Researcher: How does a binder grip a surface rich in serine and threonine, whose hydroxyls are already well served by water? The target is a DUF7669 domain-containing protein from Bacillales, and the starting design is an 89-residue minibinder.

Target sequence: MNTVTPKRKETCREEILNTAKSIVKEKQLNEFSIGEVLSYMKKNDTTFSSSTISTHISSRCCINSPNHHAVTYSDFERIRAGVYRLLNI

Starting design: NVDDAFDEFLKLFDNGADIEEAKKVLKKFLKENGINLDLILNKMAQVKKEDPDKADDAAYVIIDVLADEDEDIADAFVQYFYYDEDEKR

Predicted complex (target, then binder):
Amino acid sequence: MNTVTPKRKETCREEILNTAKSIVKEKQLNEFSIGEVLSYMKKNDTTFSSSTISTHISSRCCINSPNHHAVTYSDFERIRAGVYRLLNI
Amino acid sequence: NVDDAFDEFLKLFDNGADIEEAKKVLKKFLKENGINLDLILNKMAQVKKEDPDKADDAAYVIIDVLADEDEDIADAFVQYFYYDEDEKR
């Protein structure tokens, strides 16, 4: 009986958040782009699609998204086109 | 004319588009004309150069609508639109 049921894997939001934190720490600057997150997550073999990741960053997890009805979390703020910051360092 | 029809979609973002109306317009465009990723990417690259905020707003709608049709095409759009623009060398 060596069957192991995975307990829980990270959600897309959680993986994005951890990625953004790593990027900000490496840059020593609280700014990141969707492209940087996509590259980082691809290098770490993410199972989430690029379209899912990008729409999480630009809408679901972005407090000032123009698509305010989709905003669910206050993880990020868009500070200029394509560039975001972490709200909770 | 397919080119002109896509330009009509993009004009919705000149004055702060209603996101749900923009989705309906793009869905109709795709139903009538099919998916031409090269056209969409070329148009969006130009918008990004001229008006980055407009490009960001339009890209969200494009990704969301394309993902409902074919996630692989949405992922291709995301890859080229965000990843290649400043980092292609």

Modeller: Every structure and outcome here is computed, and none rests on a binding measurement. At the start, the binder's helix 4 sets Asp56 and Asp57 against the target's Arg78, Tyr60 against Thr55, Ser59 and Asn67, and Ile63 against Ser51 and Thr55. From helix 5, Glu71 and Asp75 hydrogen-bond to the target's Ser49 to Ser51 stretch, while Val78 and Tyr82 meet Leu38 and Ile34, respectively. Ile19, in helix 2, rests on the target's Asn67.

Researcher: What comes of V78A and Q79E in helix 5, with Y83T in the following loop?

Modeller: Predicted binding is improved, and all three mutations are carried forward. Val78 touches the target's Leu38, Ser50, Ser51 and Ser54, whereas Ala78 keeps only Ser50. Gln79 merely grazes Lys42, but Glu79 hydrogen-bonds to Ser50. Thr83 gives up the tyrosine's faint contacts, and the binder's Tyr82 gains Ser54. Less bulk may let the helix settle better, though no single mutation can be credited.

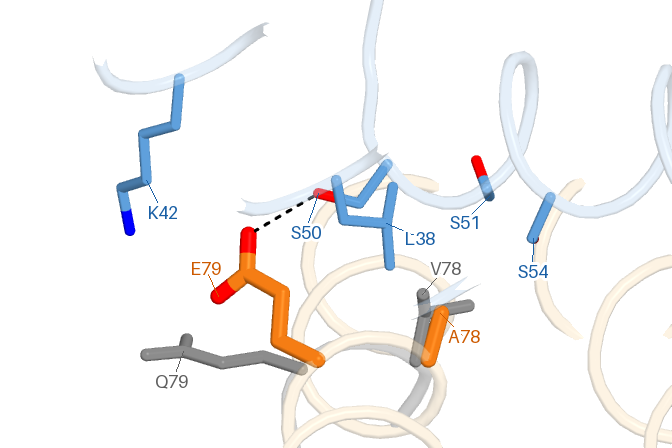
V78A and Q79E near the target's Leu38, Lys42 and Ser50, with old side chains gray, new ones orange and target residues blue. These views use one predicted model apiece and draw its polar contacts as dashes; the text counts only contacts that most of the models share.

Researcher: And E20M in helix 2, with D56N and Y60N in helix 4?

Modeller: They greatly reduce predicted binding. Asp56 forms a salt bridge with the target's Arg78 and a hydrogen bond to the Gly82 backbone; neutral Asn56 loses both. Asn60 trades the tyrosine's broad contact for a hydrogen bond to Ser58, and Met20 loses a marginal touch on Asn67. Lost charge and lost packing could both contribute.

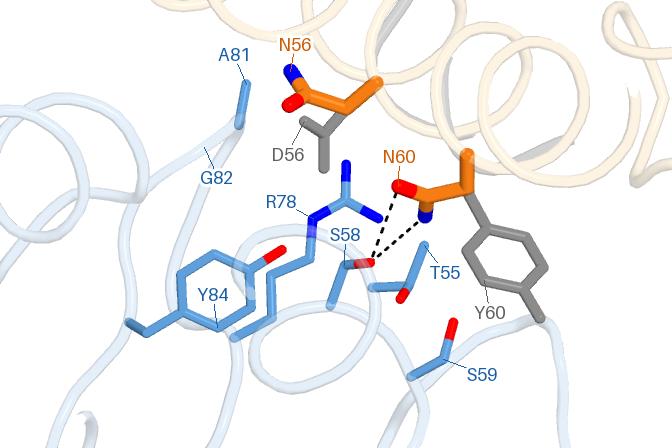
D56N and Y60N beside the target's Thr55, Ser58, Arg78 and Gly82.

Researcher: How about I19V and K23L in helix 2, plus Y82F?

Modeller: Predicted binding is sharply reduced, with no reliable bound arrangement. The mutations shorten Ile19 beside the target's Asn67, remove a nearby charge, and strip the hydroxyl from Tyr82, which lies against Ile34, Leu38 and Ser54. The contacts do not reveal which matters.

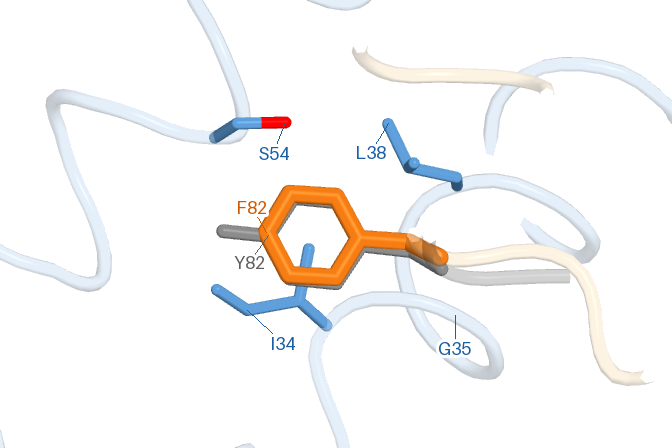
Y82F with the target's Ile34, Leu38 and Ser54.

Researcher: What do I63L in helix 4 and E71Q in helix 5 do?

Modeller: Predicted binding is much reduced. Yet Leu63 meets the target's Ser51 and Thr55 just as isoleucine does, and Gln71 keeps the hydrogen bond to Ser49 while adding Ser51. The contacts leave this unexplained; side-chain shape or the missing charge may count.

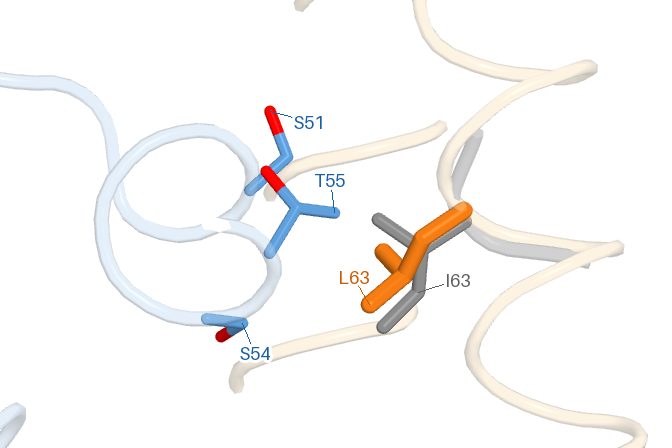
I63L next to the target's Ser51, Ser54 and Thr55.

Researcher: Suppose D56Y and A67F in helix 4 are combined with Y82M.

Modeller: Predicted binding is heavily reduced, and the complex has no dependable model. Tyr56 cannot form the salt bridge to the target's Arg78, Phe67 adds a rigid ring near Ser51, and Met82 removes the ring covering Ile34 and Leu38. Any of these might be responsible.

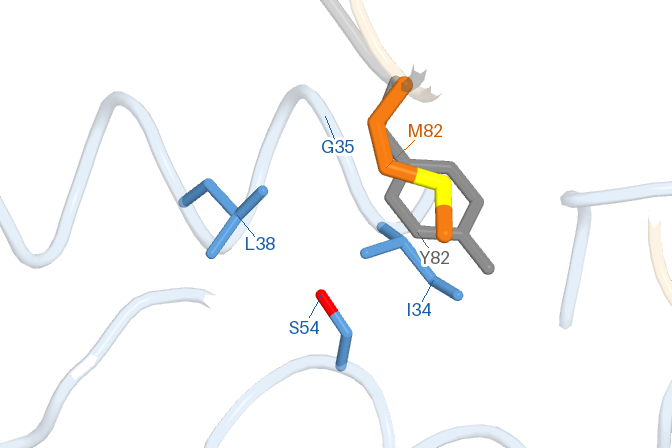
Y82M by the target's Ile34, Leu38 and Ser54.

Researcher: What about D57Y and A78R?

Modeller: This variant's predicted binding is greatly reduced, and its placement is uncertain. Asp57 is another acidic partner for the target's Arg78, a role tyrosine cannot fill. At binder position 78, a long cation replaces a methyl group lying against Ser50, which may crowd the interface.

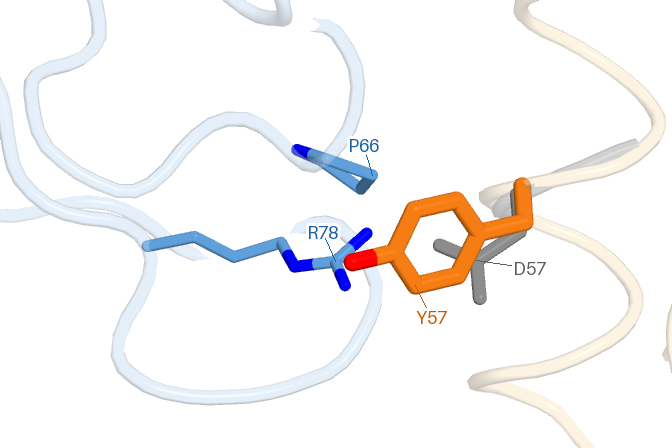
D57Y near the target's Pro66 and Arg78, with the variant overlaid on the earlier design's pose.

Researcher: And D53Y and D56W in helix 4, with E87W in the tail?

Modeller: Predicted binding is reduced by a wide margin, with no convincing docked structure. Asp53 only brushes the target's Ala81 and Glu87 has no stable contact, so losing Asp56's salt bridge and backbone hydrogen bond is the likeliest cause, though it is not isolated.

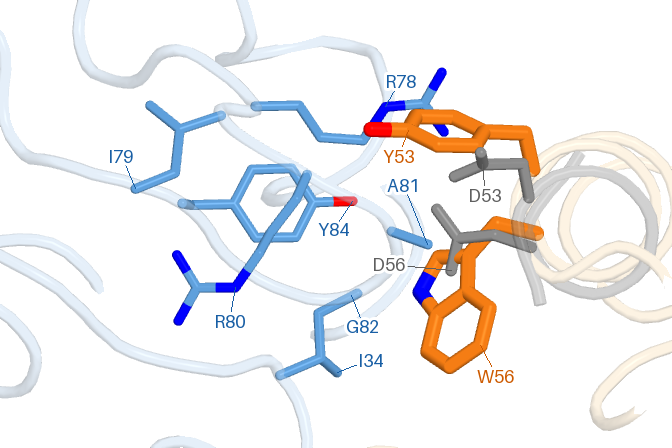
D56W and D53Y around the target's Arg78, Ala81 and Gly82.

Researcher: How does the pair I19F and Y60I fare?

Modeller: Predicted binding is greatly improved, making this the best design so far, and both mutations stay. Phe19 keeps the target's Asn67 and also reaches Pro66. Ile60 gives up the tyrosine's contacts, including its hydrogen bond to Asn67, and lies against Ser58 and Pro66. Proline's nonpolar ring suits both side chains, so covering it together plausibly explains the gain.

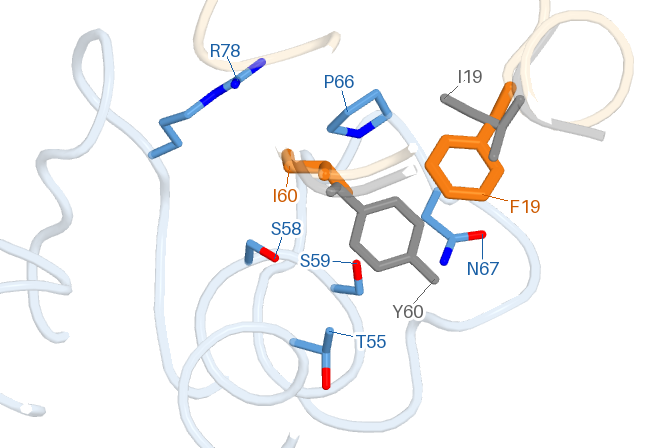
Y60I and I19F with the target's Ser58, Pro66 and Asn67.

Researcher: What follows from P52L in helix 4 and A74I in helix 5?

Modeller: Predicted binding is strongly reduced, leaving no trustworthy pose. Pro52 only skims the target's Ala81, and Ala74 skims Ser51. Isoleucine may not fit there, or losing proline may disturb helix 4, but such faint contacts cannot settle it.

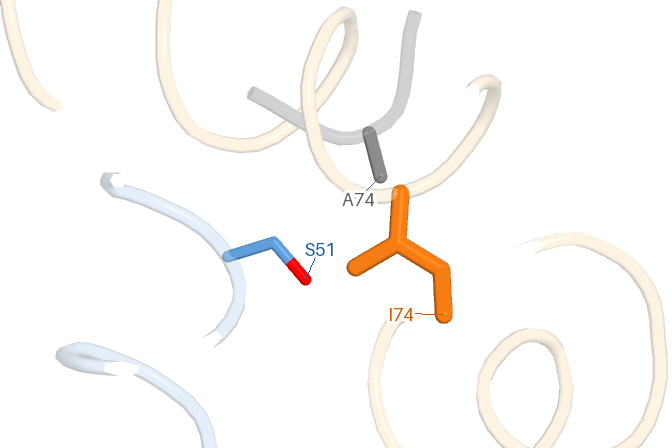
A74I beside the target's Ser51.

Researcher: What about L26Y in helix 2, with D53L and A67M?

Modeller: Predicted binding is essentially unchanged, so they are not kept. Position 26 stays clear of the target, and Leu53 only grazes Arg78 and Ala81. Met67 extends alanine's faint touch into packing on Ser51 and Thr55, while the binder's Asp75 loses its packing on Ser50.

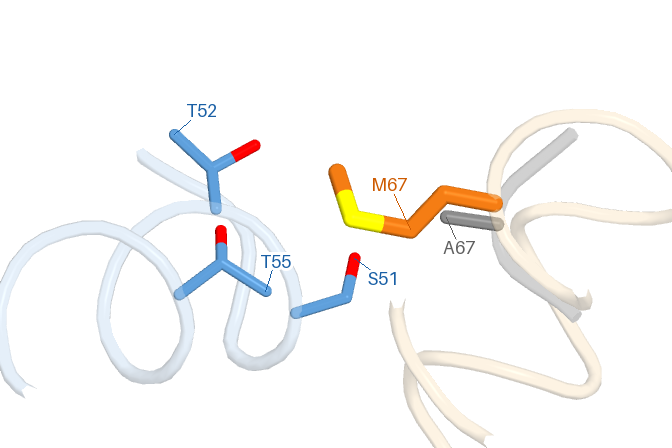
A67M near the target's Ser51, Thr52 and Thr55.

Researcher: And A67M with R89N, at the binder's C-terminus?

Modeller: This leaves predicted binding about the same. Neither residue at position 89 engages the target. Met67 again reaches Ser51 and Thr55, and the binder's Asp75 swaps packing on Ser50 for a hydrogen bond to Ser49, apparently an even trade.

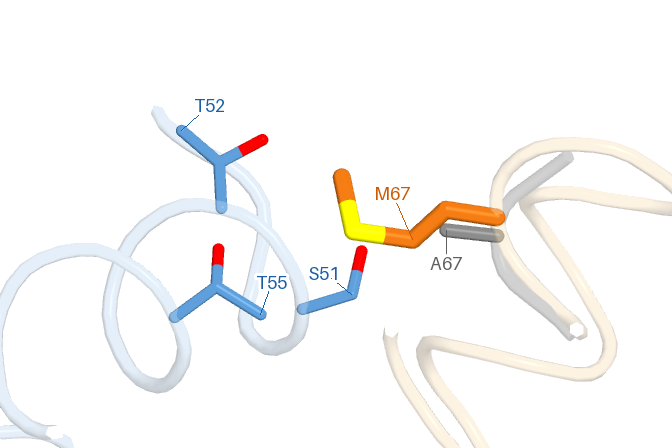
A67M with the target's Ser51, Thr52 and Thr55.

Researcher: What happens with D57E, D75L and E79H?

Modeller: Predicted binding is severely reduced, and no pose is credible. Asp75 hydrogen-bonds to the backbone and side chain of the target's Ser51, which leucine's side chain cannot do, so those groups may be left unpaired. However, His79 also replaces a partner of Ser50, and Glu57 lengthens the acid facing Arg78.

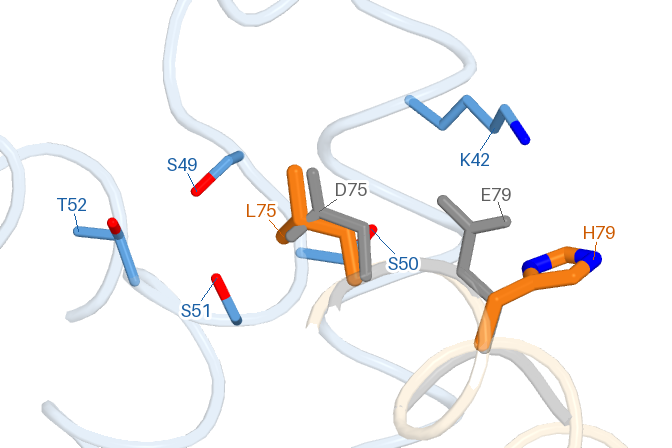
D75L and E79H by the target's Ser49, Ser50 and Ser51, with the variant superposed on the earlier design's pose.

Researcher: How about E8G in helix 1 and K28N in helix 2?

Modeller: Predicted binding is practically unchanged. Neither position has a steady target contact before or after, which probably explains it.

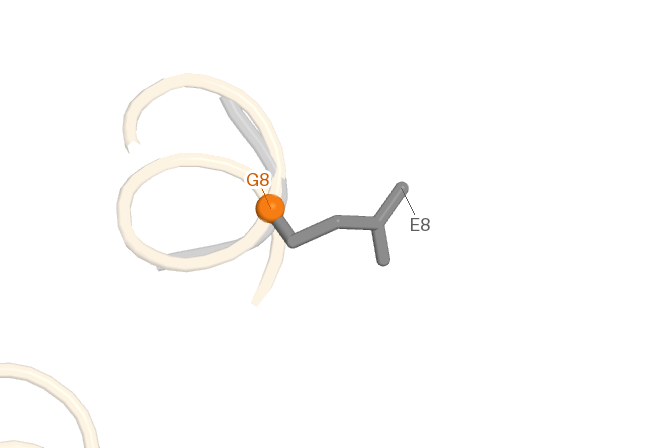
E8G, with no target residue near enough to be drawn.

Researcher: And A78D with E79N?

Modeller: Together they markedly reduce predicted binding. Asp78 stays on the target's Ser50 and adds a hydrogen bond to Ser54, and Asn79 still bonds to Ser50. But the binder's Ile63 loses Thr55, and Asp75 and position 79 stop packing on Ser50. Burying a carboxylate at 78 may cost more than its hydrogen bond repays.

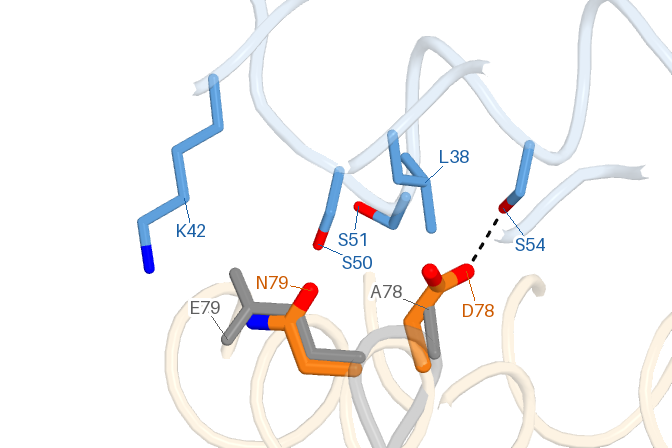
A78D and E79N among the target's Leu38, Ser50 and Ser54.

Researcher: What does G16E, in a binder loop, do alongside A67M?

Modeller: Predicted binding is effectively unchanged. Position 16 remains out of contact. Met67 gains the target's Ser51 and Thr55, and the binder's Asp75 again stops packing on Ser50.

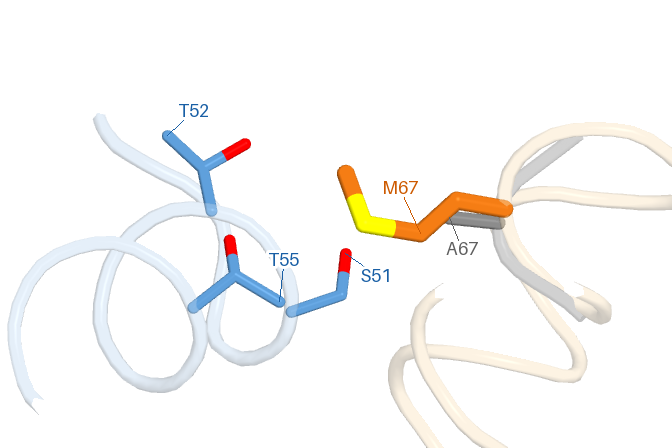
A67M facing the target's Ser51, Thr52 and Thr55.

Researcher: What about E71A and D75E?

Modeller: Predicted binding is reduced. Ala71 loses the hydrogen bond to the target's Ser49. Glu75 bonds to Ser50 and the backbone of Ser50 and Ser51, but no longer to Ser51's side chain. The binder's Ala78 gains Ser51, while Glu79 loses Ser50. The longer acid may rearrange the network without making up for Glu71.

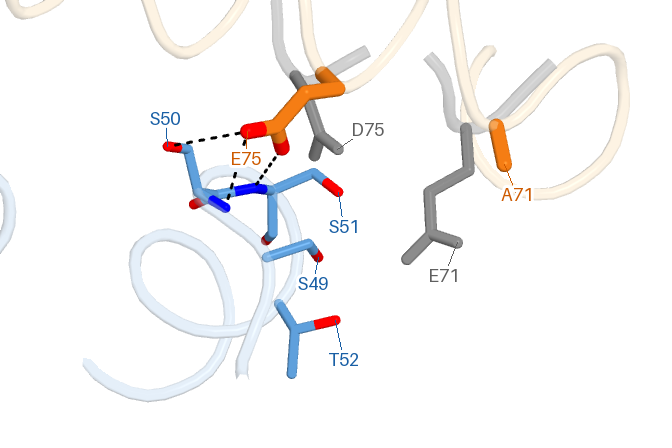
D75E and E71A along the target's Ser49, Ser50 and Ser51.

Researcher: How do D53L, A67M and R89N behave together?

Modeller: Predicted binding is about level with the best design so far. Leu53 brushes the target's Arg78 and Ala81, Asn89 touches nothing steadily, and Met67 packs on Ser51 alone, with Asp75 again easing off Ser50. Methionine seems tolerated without being useful.

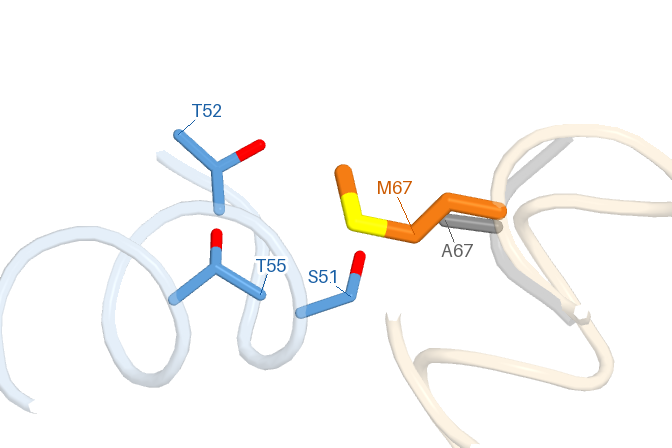
A67M alongside the target's Ser51, Thr52 and Thr55.

Researcher: And D57Y, A67L and Y82W?

Modeller: Predicted binding is greatly reduced. Tyr57 packs on the target's Pro66 and Arg78 and replaces its salt bridge with a hydrogen bond, while the binder's Asp53 picks up a salt bridge to Arg78. Leu67 meets Ser51, and Trp82 keeps Ile34, Leu38 and Ser54. The serine network shifts too: Asp75 bonds to Ser49 in place of Glu71, and both Asp75 and Glu79 lose packing on Ser50. The added bulk may displace helix 5.

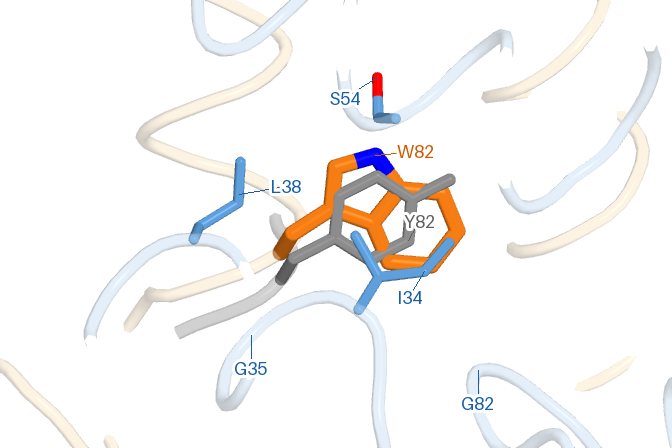
Y82W against the target's Ile34, Leu38 and Ser54.

Researcher: What is the effect of E79V and E87L?

Modeller: Predicted binding is largely unchanged. Val79 loses the hydrogen bond to the target's Ser50 and hardly touches it, Leu87 makes no lasting contact, and the binder's Thr83 gains Gly35 and Leu38. Glu79's bond therefore looks dispensable, or at least replaceable by packing nearby.

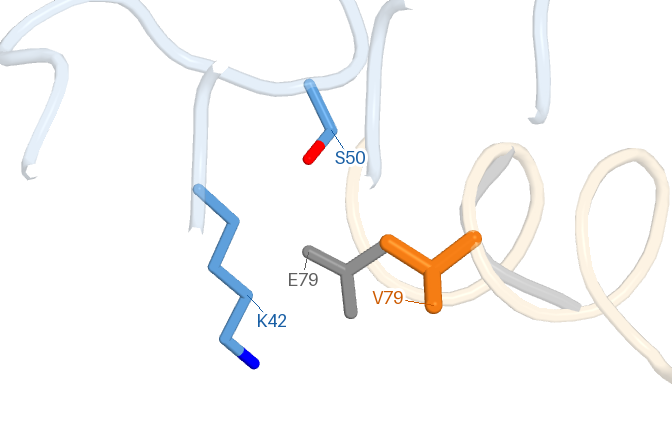
E79V near the target's Lys42 and Ser50.

Researcher: Which design comes out best overall?

Modeller: The one carrying I19F, Y60I, V78A, Q79E and Y83T. Its predicted binding is greatly improved over the start, and its interface is modelled with confidence.

Final design: NVDDAFDEFLKLFDNGADFEEAKKVLKKFLKENGINLDLILNKMAQVKKEDPDKADDAAIVIIDVLADEDEDIADAFAEYFYTDEDEKR

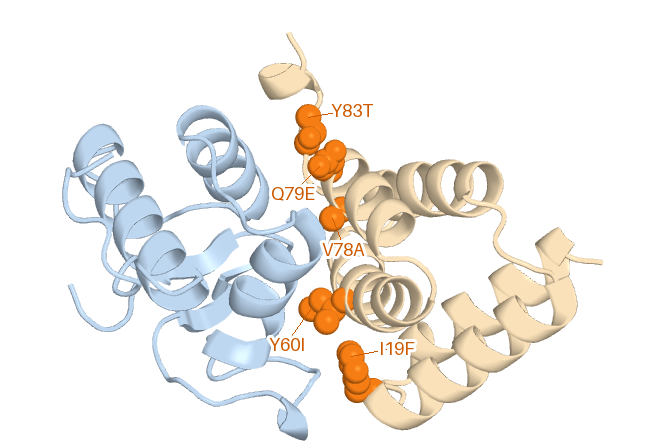
The whole final complex, with the target pale blue, the binder pale orange and side chains that differ from the start as orange spheres.

Researcher: So what does this target want from a binder?

Modeller: The predictions favor nonpolar cover for the target's Pro66, supplied by Phe19 and Ile60, and short acids at binder positions 56 and 57 facing its Arg78. Along the target's Ser49 to Ser51, they favor the hydrogen-bond acceptors Glu71 and Asp75, with Ile63 packing nearby and a small, uncharged residue at binder position 78. Tyr82 is favored over the target's Ile34 and Leu38. Binder position 79 is more forgiving, and methionine at 67 or changes away from the interface bring no predicted gain.

They argue against removing those four acids, putting a charge at binder position 78, adding bulk at 52 and 74, or assuming that a similar side chain can stand in at 63 or 82. Because the mutations come in groups, these preferences are inferences, but extra contacts alone repeatedly fail to improve predicted binding.